# A minibinder on the strand edge of a Lactococcus garvieae DUF1828 protein

The surface to be covered on this DUF1828 domain-containing protein from Lactococcus garvieae is an exposed beta strand, flanked by hydrophobic side chains from nearby helices and loops. The 63-residue starting binder pairs its first strand with that edge and lays its second over the greasy patch alongside. All structures and outcomes here are model predictions, and none has been checked by experiment.

Target sequence: MEKMMSHFVFELPIVEYFTISGIDDEHLEEYIYSKVRVLKDEQGEYYLSSLTLSVPLKAVRVDTQIHQVSRDTAESVQFQSISSLNSNEIAFLVNNLFSIINKMICDTTKIICGERIGPDFLLEKIIE

Starting binder: MSEFEKIGIDLNKSTPEEIEEVKEFLRKNYGLNVEKFKDELIIVFKREGNKLKVVAIAYRKLN

The predicted pose of the binder on its target:
Amino acid sequence: MEKMMSHFVFELPIVEYFTISGIDDEHLEEYIYSKVRVLKDEQGEYYLSSLTLSVPLKAVRVDTQIHQVSRDTAESVQFQSISSLNSNEIAFLVNNLFSIINKMICDTTKIICGERIGPDFLLEKIIE
Amino acid sequence: MSEFEKIGIDLNKSTPEEIEEVKEFLRKNYGLNVEKFKDELIIVFKREGNKLKVVAIAYRKLN
């Protein structure tokens, strides 16, 4: 039932940090959150989507934060606004970030640990 | 369970006291330090097995 979102144009993601370290049995806390902000530059308004993830996985701990700029280019859209995003659009922006992070974790753990370690992070719905 | 677990909160309609309560809730329960809410949406997740679940949503529209 996922809506096609071809009117969003994405820039390349920016990795603020990406760290994989040995697991610490005494520090197993995790937090996962995303932000979507509206910012402005000389070209106009845009969305800045961010995902911060700190989780213990099987043999490693992952701490990462990535960002991605996007714009809604539909002709009916005059400005970018958080309130104009429906739940499917929000899920789309956030799932794009999870897809990037899933690939980064999978690729890196395959090299470091010899096996793919990582869940398939995917949101169903964000807002009912 | 926390009173913020399944809600979207419109911070544009919240009092300063309510906003500070939301900041404290996010800090205590999810480790988020939000100094200012601007035109932004914050979504907090928890892992349940192999799935991600949304456990909190907060947003503030400035315009």

Each candidate is made from the best design so far, called the parent, and compared with it.

## The binder's two strands

Candidate 1 changes binder Lys36 to Glu, at a first-strand position with no stable target contact. It ranks better and becomes the parent. Glu36 makes no stable contact either, but binder Glu3 now hydrogen bonds to target Ser87 and touches Ile127. Any benefit appears indirect.

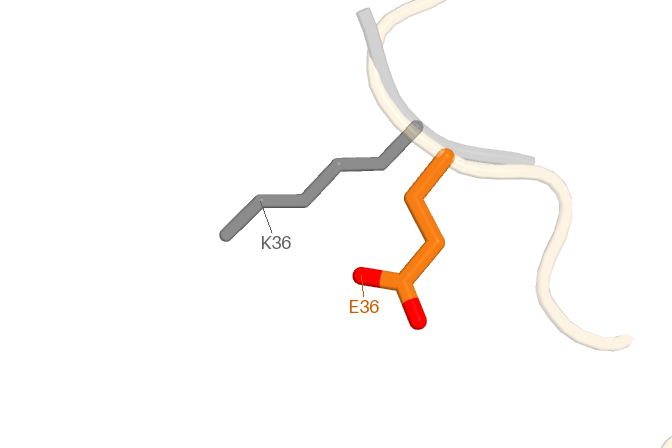
Lys36 to Glu, with the old side chain gray and the new one orange; target residues, blue in these close-ups, are too distant to appear. Here and below, any dashes link polar atoms that lie close in one sampled model; only those that persist from model to model count as bonds in the text.

Candidate 2 changes binder Lys38 to Gly, Leu52 to Val and Tyr59 to Arg. Only Leu52 engages the target, at Phe98 and Phe121. The prediction is about level, so the parent stays. Val52 keeps those partners, reaches target Leu123 and pairs with the Leu122 backbone, while binder Glu3 loses its contacts. Gains and losses may cancel.

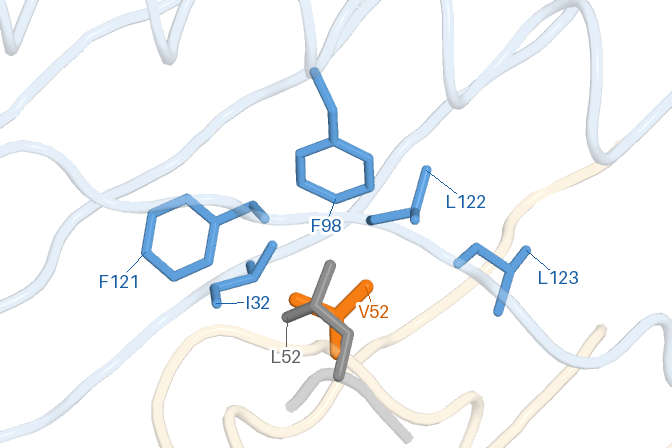
Leu52 to Val, near target Phe98, Phe121, Leu122 and Leu123.

Candidate 3 changes binder Leu41 to Gln, Ile43 to Val and Leu52 to Ser. The first two pair with target Val36 and Ser34; Leu41 also rests against target Ile82 and Ile90, and Leu52 against Phe98 and Phe121. It ranks far worse and is dropped. The model cannot place this binder reliably, probably because polar side chains now face both hydrophobic patches.

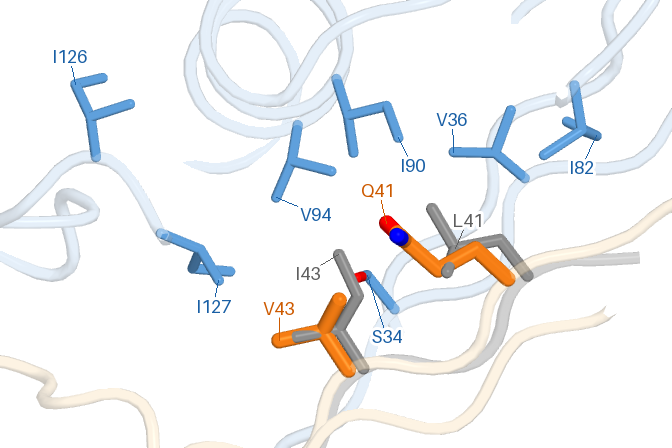
Leu41 to Gln and Ile43 to Val, with target Ser34, Val36, Ile82 and Ile90.

## The second helix and the paired strand

In candidate 4, binder Val22 goes to Glu in the second helix and Glu36 to Ala; neither old residue has a lasting target contact. This comes out far ahead and becomes the parent. The binder shifts: Glu22 forms a salt bridge with target Arg37, Ala36 pairs with the target Lys40 backbone, and binder Ile7 and Ile9 settle on target Tyr31 and Tyr33. Longer strand pairing and the new charge pair could both contribute.

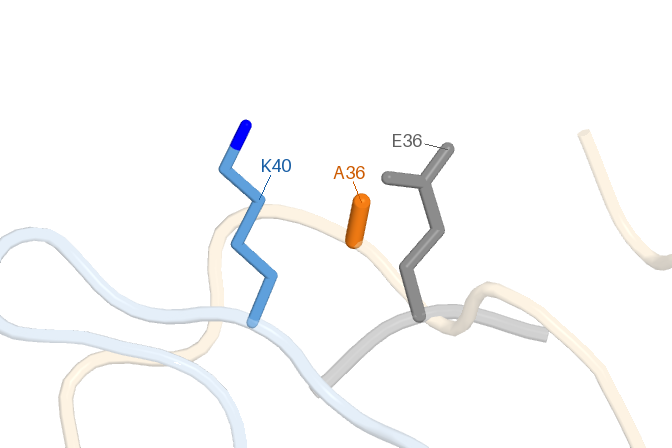
Glu36 to Ala beside target Lys40, with the old binder laid onto the new pose.

Candidate 5 changes binder Glu35 to Gln and Glu40 to Ile. Glu35 pairs with target Lys40 and touches Asp41 and Glu42, while Glu40 lies against target Arg37. It ranks about the same, and the parent stays. Gln35 preserves the backbone bond and Ile40 lies against target Lys35 and Arg37, so neither acid seems essential in this parent.

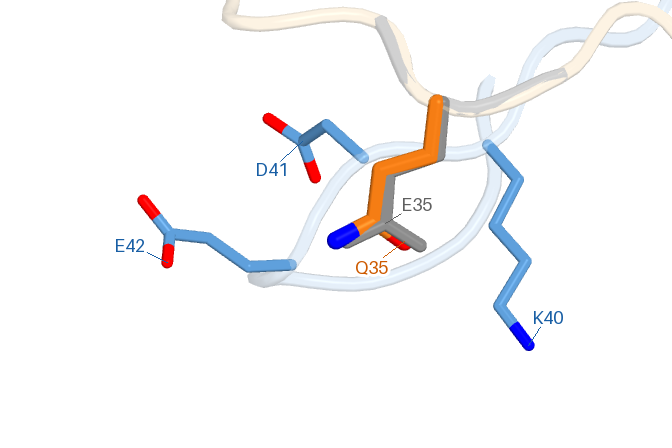
Glu35 to Gln, beside target Lys40, Asp41 and Glu42.

Candidate 6 changes binder Glu22 to Tyr, at the bridge to target Arg37, and Leu41 to Ile, against target Ile82 and Ile90. It falls behind and is set aside. The bridge disappears, Ile41 touches only target Val36, and a shift in pose takes the binder off its contacts at Ile7 and Ile9. Either the lost charge or isoleucine's different branching could be responsible.

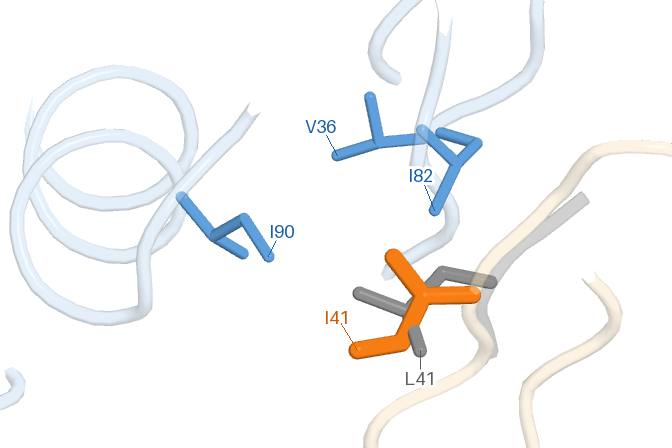
Leu41 to Ile, with target Val36, Ile82 and Ile90.

Candidate 7 changes binder Ser14 to Leu, in a loop clear of the target, and Glu35 to Ile, beside target Asp41 and Glu42. It ranks better and takes over as parent. Ile35 keeps the backbone bond and packs against target Lys40 and Asp41, while binder Leu62 reaches target Arg37. Isoleucine's preference for strands may help, although Leu14, still without contacts, could also matter.

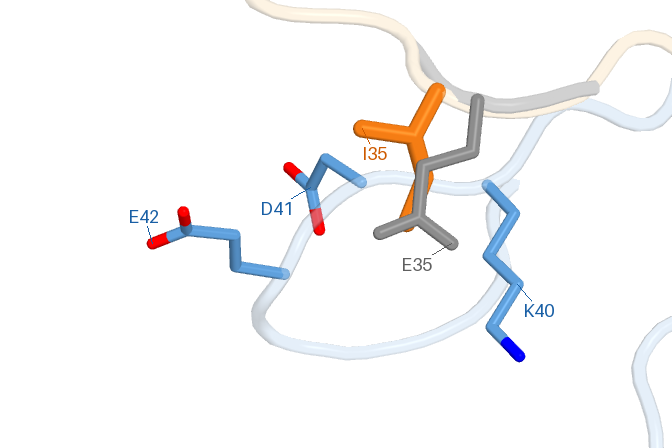
Glu35 to Ile, with target Lys40, Asp41 and Glu42.

Candidate 8 changes binder Phe37 to Asn and Lys38 to Arg. Phe37 covers target Leu39; Lys38 pairs with target Val38 and forms a salt bridge with Glu45. The candidate lands far behind and is discarded. Arg38 retains those interactions, but Asn37 touches target Arg37 instead of Leu39, making lost hydrophobic cover the likelier cause.

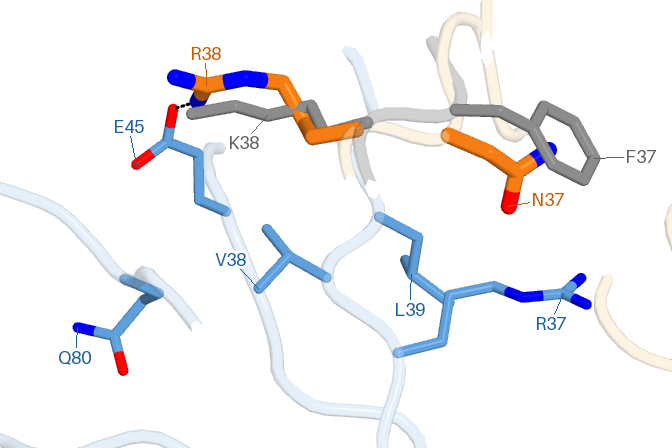
Lys38 to Arg and Phe37 to Asn, near target Arg37, Val38, Leu39 and Glu45.

## Side chains along the strand edge

Candidate 9 changes binder Leu41 to Tyr, against target Ile82 and Ile90, and Arg47 to Asn. Arg47 forms a salt bridge with target Glu30, touches Phe121 and hydrogen bonds to the Pro56 backbone. It ranks far worse, leaving the parent in place. The binder moves, and neither new residue holds a contact. Asparagine lacks arginine's reach and charge, and tyrosine's hydroxyl may suit the greasy site poorly.

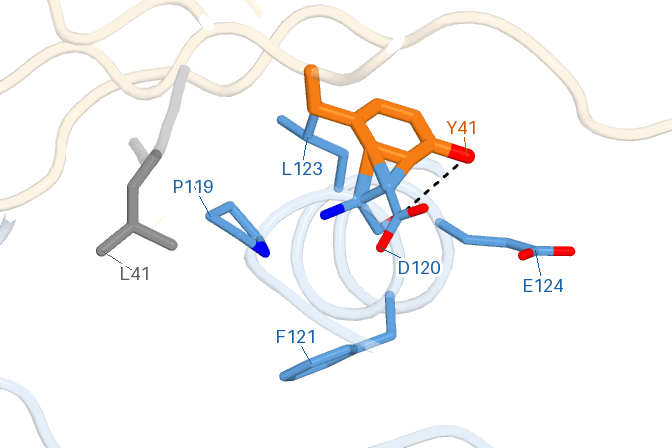
Leu41 to Tyr near target Asp120, Phe121 and Leu123, with the old binder laid onto the new pose.

Candidate 10 changes binder Ile35 to Thr, Ala36 to Ser and Phe37 to Ala. The first two pair with and pack against target Lys40, and Phe37 covers target Leu39. It comes out behind and is not kept. Backbone pairing survives, but Ala37 only grazes Leu39, and binder Lys38 loses its bridge to target Glu45. Reduced hydrophobic packing plausibly loosens this stretch.

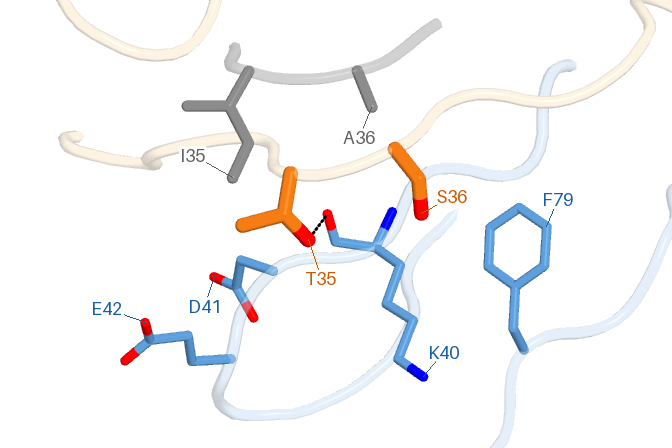
Ile35 to Thr and Ala36 to Ser, beside target Lys40, Asp41 and Glu42.

Candidate 11 changes binder Ile7 to Leu (on target Tyr31 and Tyr33), Leu41 to Phe (on target Ile82 and Ile90) and Leu52 to Ile (on target Phe98, Phe121 and Leu122). It comes out ahead and is the new parent. Leu7 keeps both tyrosines, Phe41 spans target Ser83, Leu85 and Ile90, and Ile52 adds a backbone bond to Leu122. Binder Tyr30 and Leu32 also reach target Leu48. Better hydrophobic fit is a reasonable explanation, though no single change can be credited.

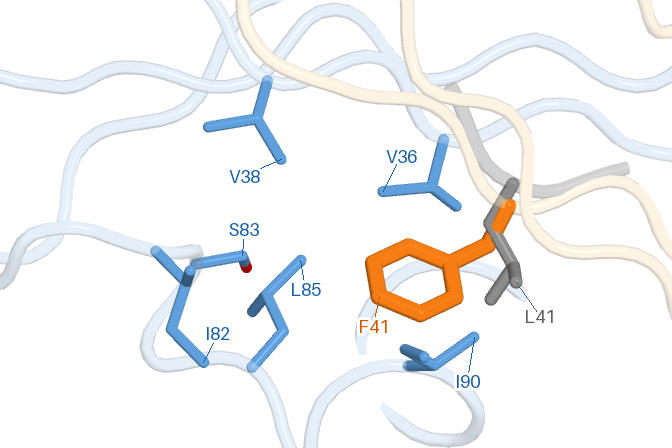
Leu41 to Phe, among target Ile82, Ser83, Leu85 and Ile90.

## Around target Arg37 and Val38

Candidate 12 changes binder Glu40 to Met and Val54 to Leu. Glu40 lies against target Lys35 and Arg37, now forming a salt bridge with the latter, and Val54 touches target Ile126. It ranks worse and is dropped. Both replacements keep their neighbors, but the bridge goes, as does binder Ile57's contact with target Ile126. The lost charge may matter in this parent, or the larger Leu54 may fit poorly.

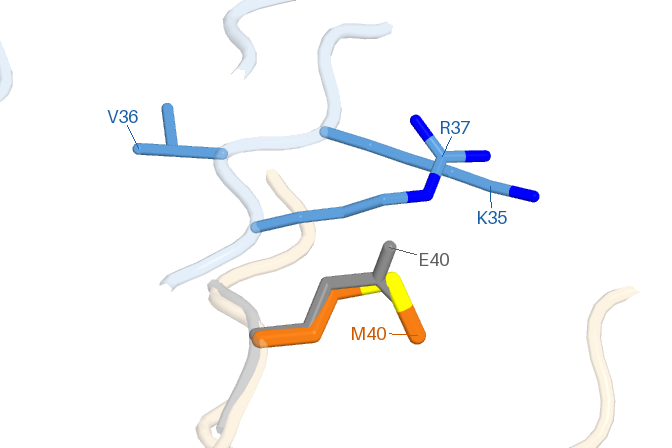
Glu40 to Met, with target Lys35, Val36 and Arg37.

Candidate 13 changes binder Asp39 to Phe, where it pairs with target Val38, and Arg60 to Glu, near the like-charged target Arg37. The prediction puts it behind, so the parent stands. Phe39 reaches target Ile82, Ser83 and Ser84, and the charge repulsion is gone. However, binder Tyr30 loses its hydrogen bonds to target Glu16 and His67, which may outweigh the local gains.

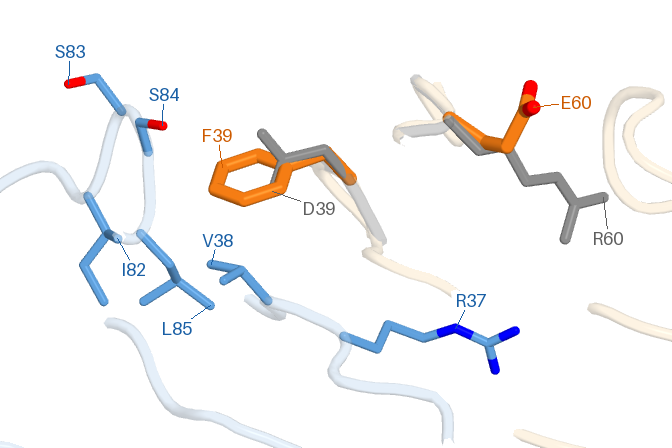
Asp39 to Phe and Arg60 to Glu, with target Arg37, Val38, Ile82, Ser83 and Ser84.

Candidate 14 changes binder Ala36 to Glu, paired with target Lys40, and Lys38 to Gly, at the contacts with target Val38 and Glu45. It ranks far worse and is not carried forward. Both backbone pairings persist, but Gly38 offers no packing or bridge, and binder Leu7 and Ile9 leave the target tyrosines. The damage seems to extend beyond the changed sites.

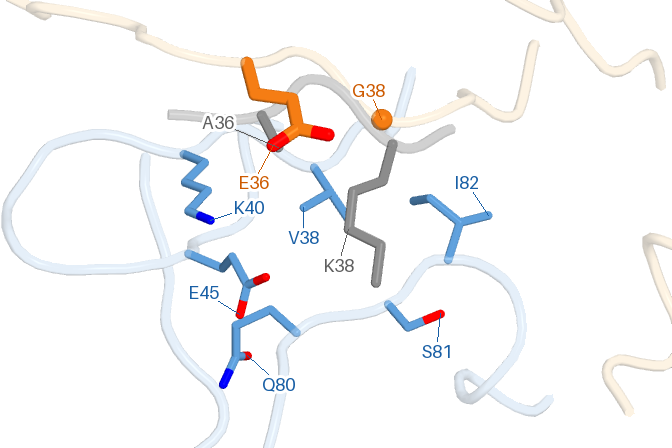
Lys38 to Gly and Ala36 to Glu, near target Val38, Lys40 and Glu45.

## The flanking patches and target Glu45

Candidate 15 changes binder Tyr30 to Phe and, again, Ala36 to Glu at the target Lys40 pairing. Tyr30 contacts target Ile14, Leu48 and His67 and hydrogen bonds to Glu16 and His67. This falls far behind and is discarded. Phe30 lacks the hydroxyl for those bonds, and binder Leu7 and Ile9 again let go. That recurrence casts suspicion on Glu36, which improved on lysine only in the earlier pose.

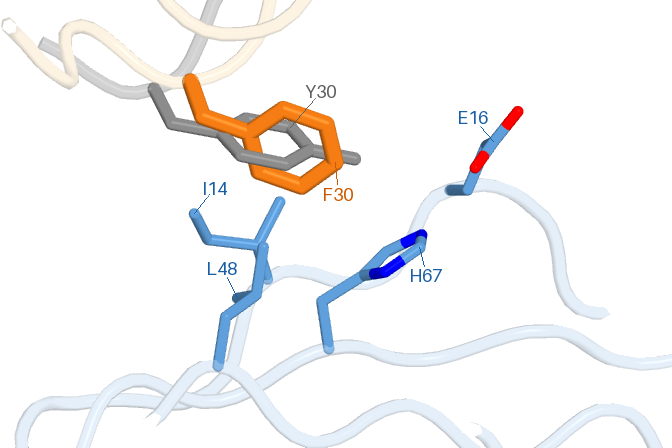
Tyr30 to Phe, with target Ile14, Glu16, Leu48 and His67.

Candidate 16 changes binder Phe45 to Leu and Lys51 to Leu. Phe45 pairs with target Ile32 and touches Tyr33, Ser34, Val94, Phe98 and Leu123; Lys51 just brushes target Leu122. The two designs rank about evenly, and the parent stays. Leu45 retains only Ile32 and Phe98, but Leu51 touches target Glu124 and binder Ile43 reaches target Ser34 and Ile90, perhaps compensating.

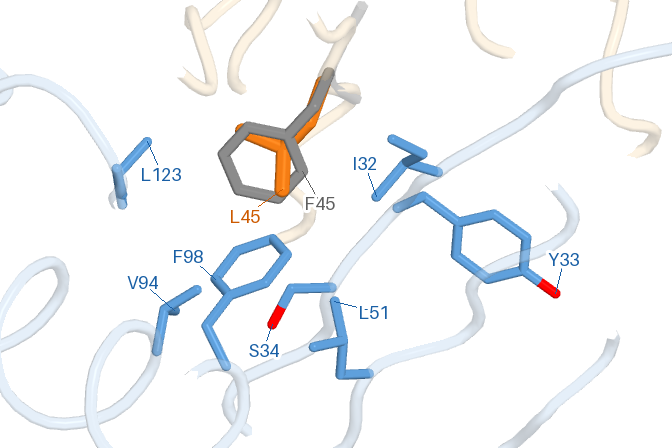
Phe45 to Leu, among target Ile32, Tyr33, Val94, Phe98 and Leu123.

Candidate 17 changes only binder Lys38 to Gly, at the contacts with target Val38 and Glu45. It ranks worse and is set aside. Backbone pairing remains, but the packing, the salt bridge and binder Tyr30's hydrogen bonds vanish. Lysine probably matters now because it engages the target, which it did not in candidate 2's parent. The drop is smaller than candidate 14's, implicating Glu36 there.

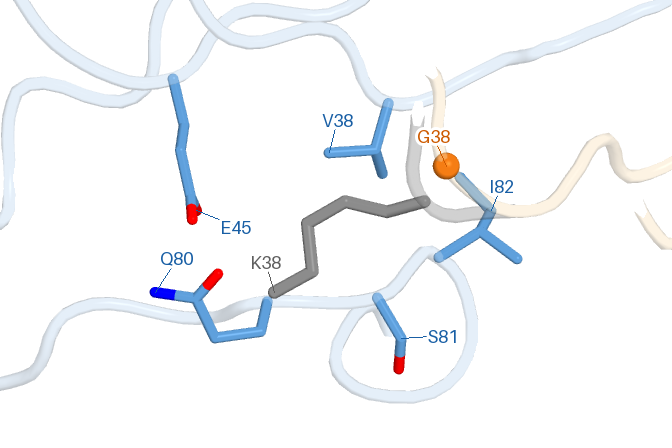
Lys38 to Gly, beside target Val38 and Glu45.

Candidate 18 changes binder Lys38 to Gln and Glu40 to Ala, the salt-bridge partners of target Glu45 and Arg37 respectively. It comes out behind, and the parent holds. Gln38 still touches target Val38 and Ala40 still touches Lys35 and Arg37, but both bridges and binder Tyr30's hydrogen bonds are lost. Packing alone apparently cannot replace them.

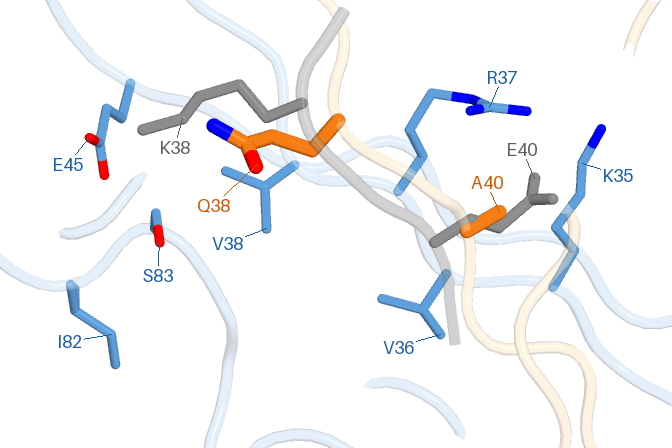
Lys38 to Gln and Glu40 to Ala, with target Lys35, Arg37, Val38 and Glu45.

## The whole interface

The best design is candidate 11, which ranks far better than the start and has a confidently predicted interface. It differs from the starting binder at Leu7, Leu14, Glu22, Ile35, Ala36, Phe41 and Ile52.

Final binder: MSEFEKLGIDLNKLTPEEIEEEKEFLRKNYGLNVIAFKDEFIIVFKREGNKIKVVAIAYRKLN

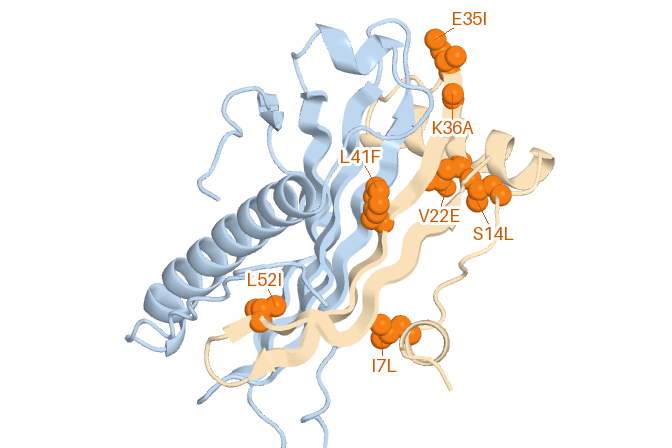
The final complex, with the target pale blue, the binder pale orange and the side chains that differ from the start as orange spheres.

The predictions favor a long binder strand paired with the target from Ile32 to Lys40, with isoleucine at binder position 35 and alanine at 36. They favor hydrophobic support around it: binder Phe37 on target Leu39, Phe41 on Leu85 and Ile90, Phe45 (or possibly leucine) on Ile32 and Phe98, Ile52 on Phe98 and Phe121, and Leu7 and Ile9 on the Tyr31 and Tyr33 patch.

The preferred polar partners are binder Glu22 and Glu40 for target Arg37, Lys38 for target Glu45, Arg47 for target Glu30, and the Tyr30 hydroxyl for target Glu16 and His67. In this pose, the predictions argue against glycine at binder position 38, glutamate at 36, and polar side chains at 37, 41 or 52. Most of these preferences come from changes made together, and only the cost of replacing Lys38 with glycine is shown by a lone change to the final design.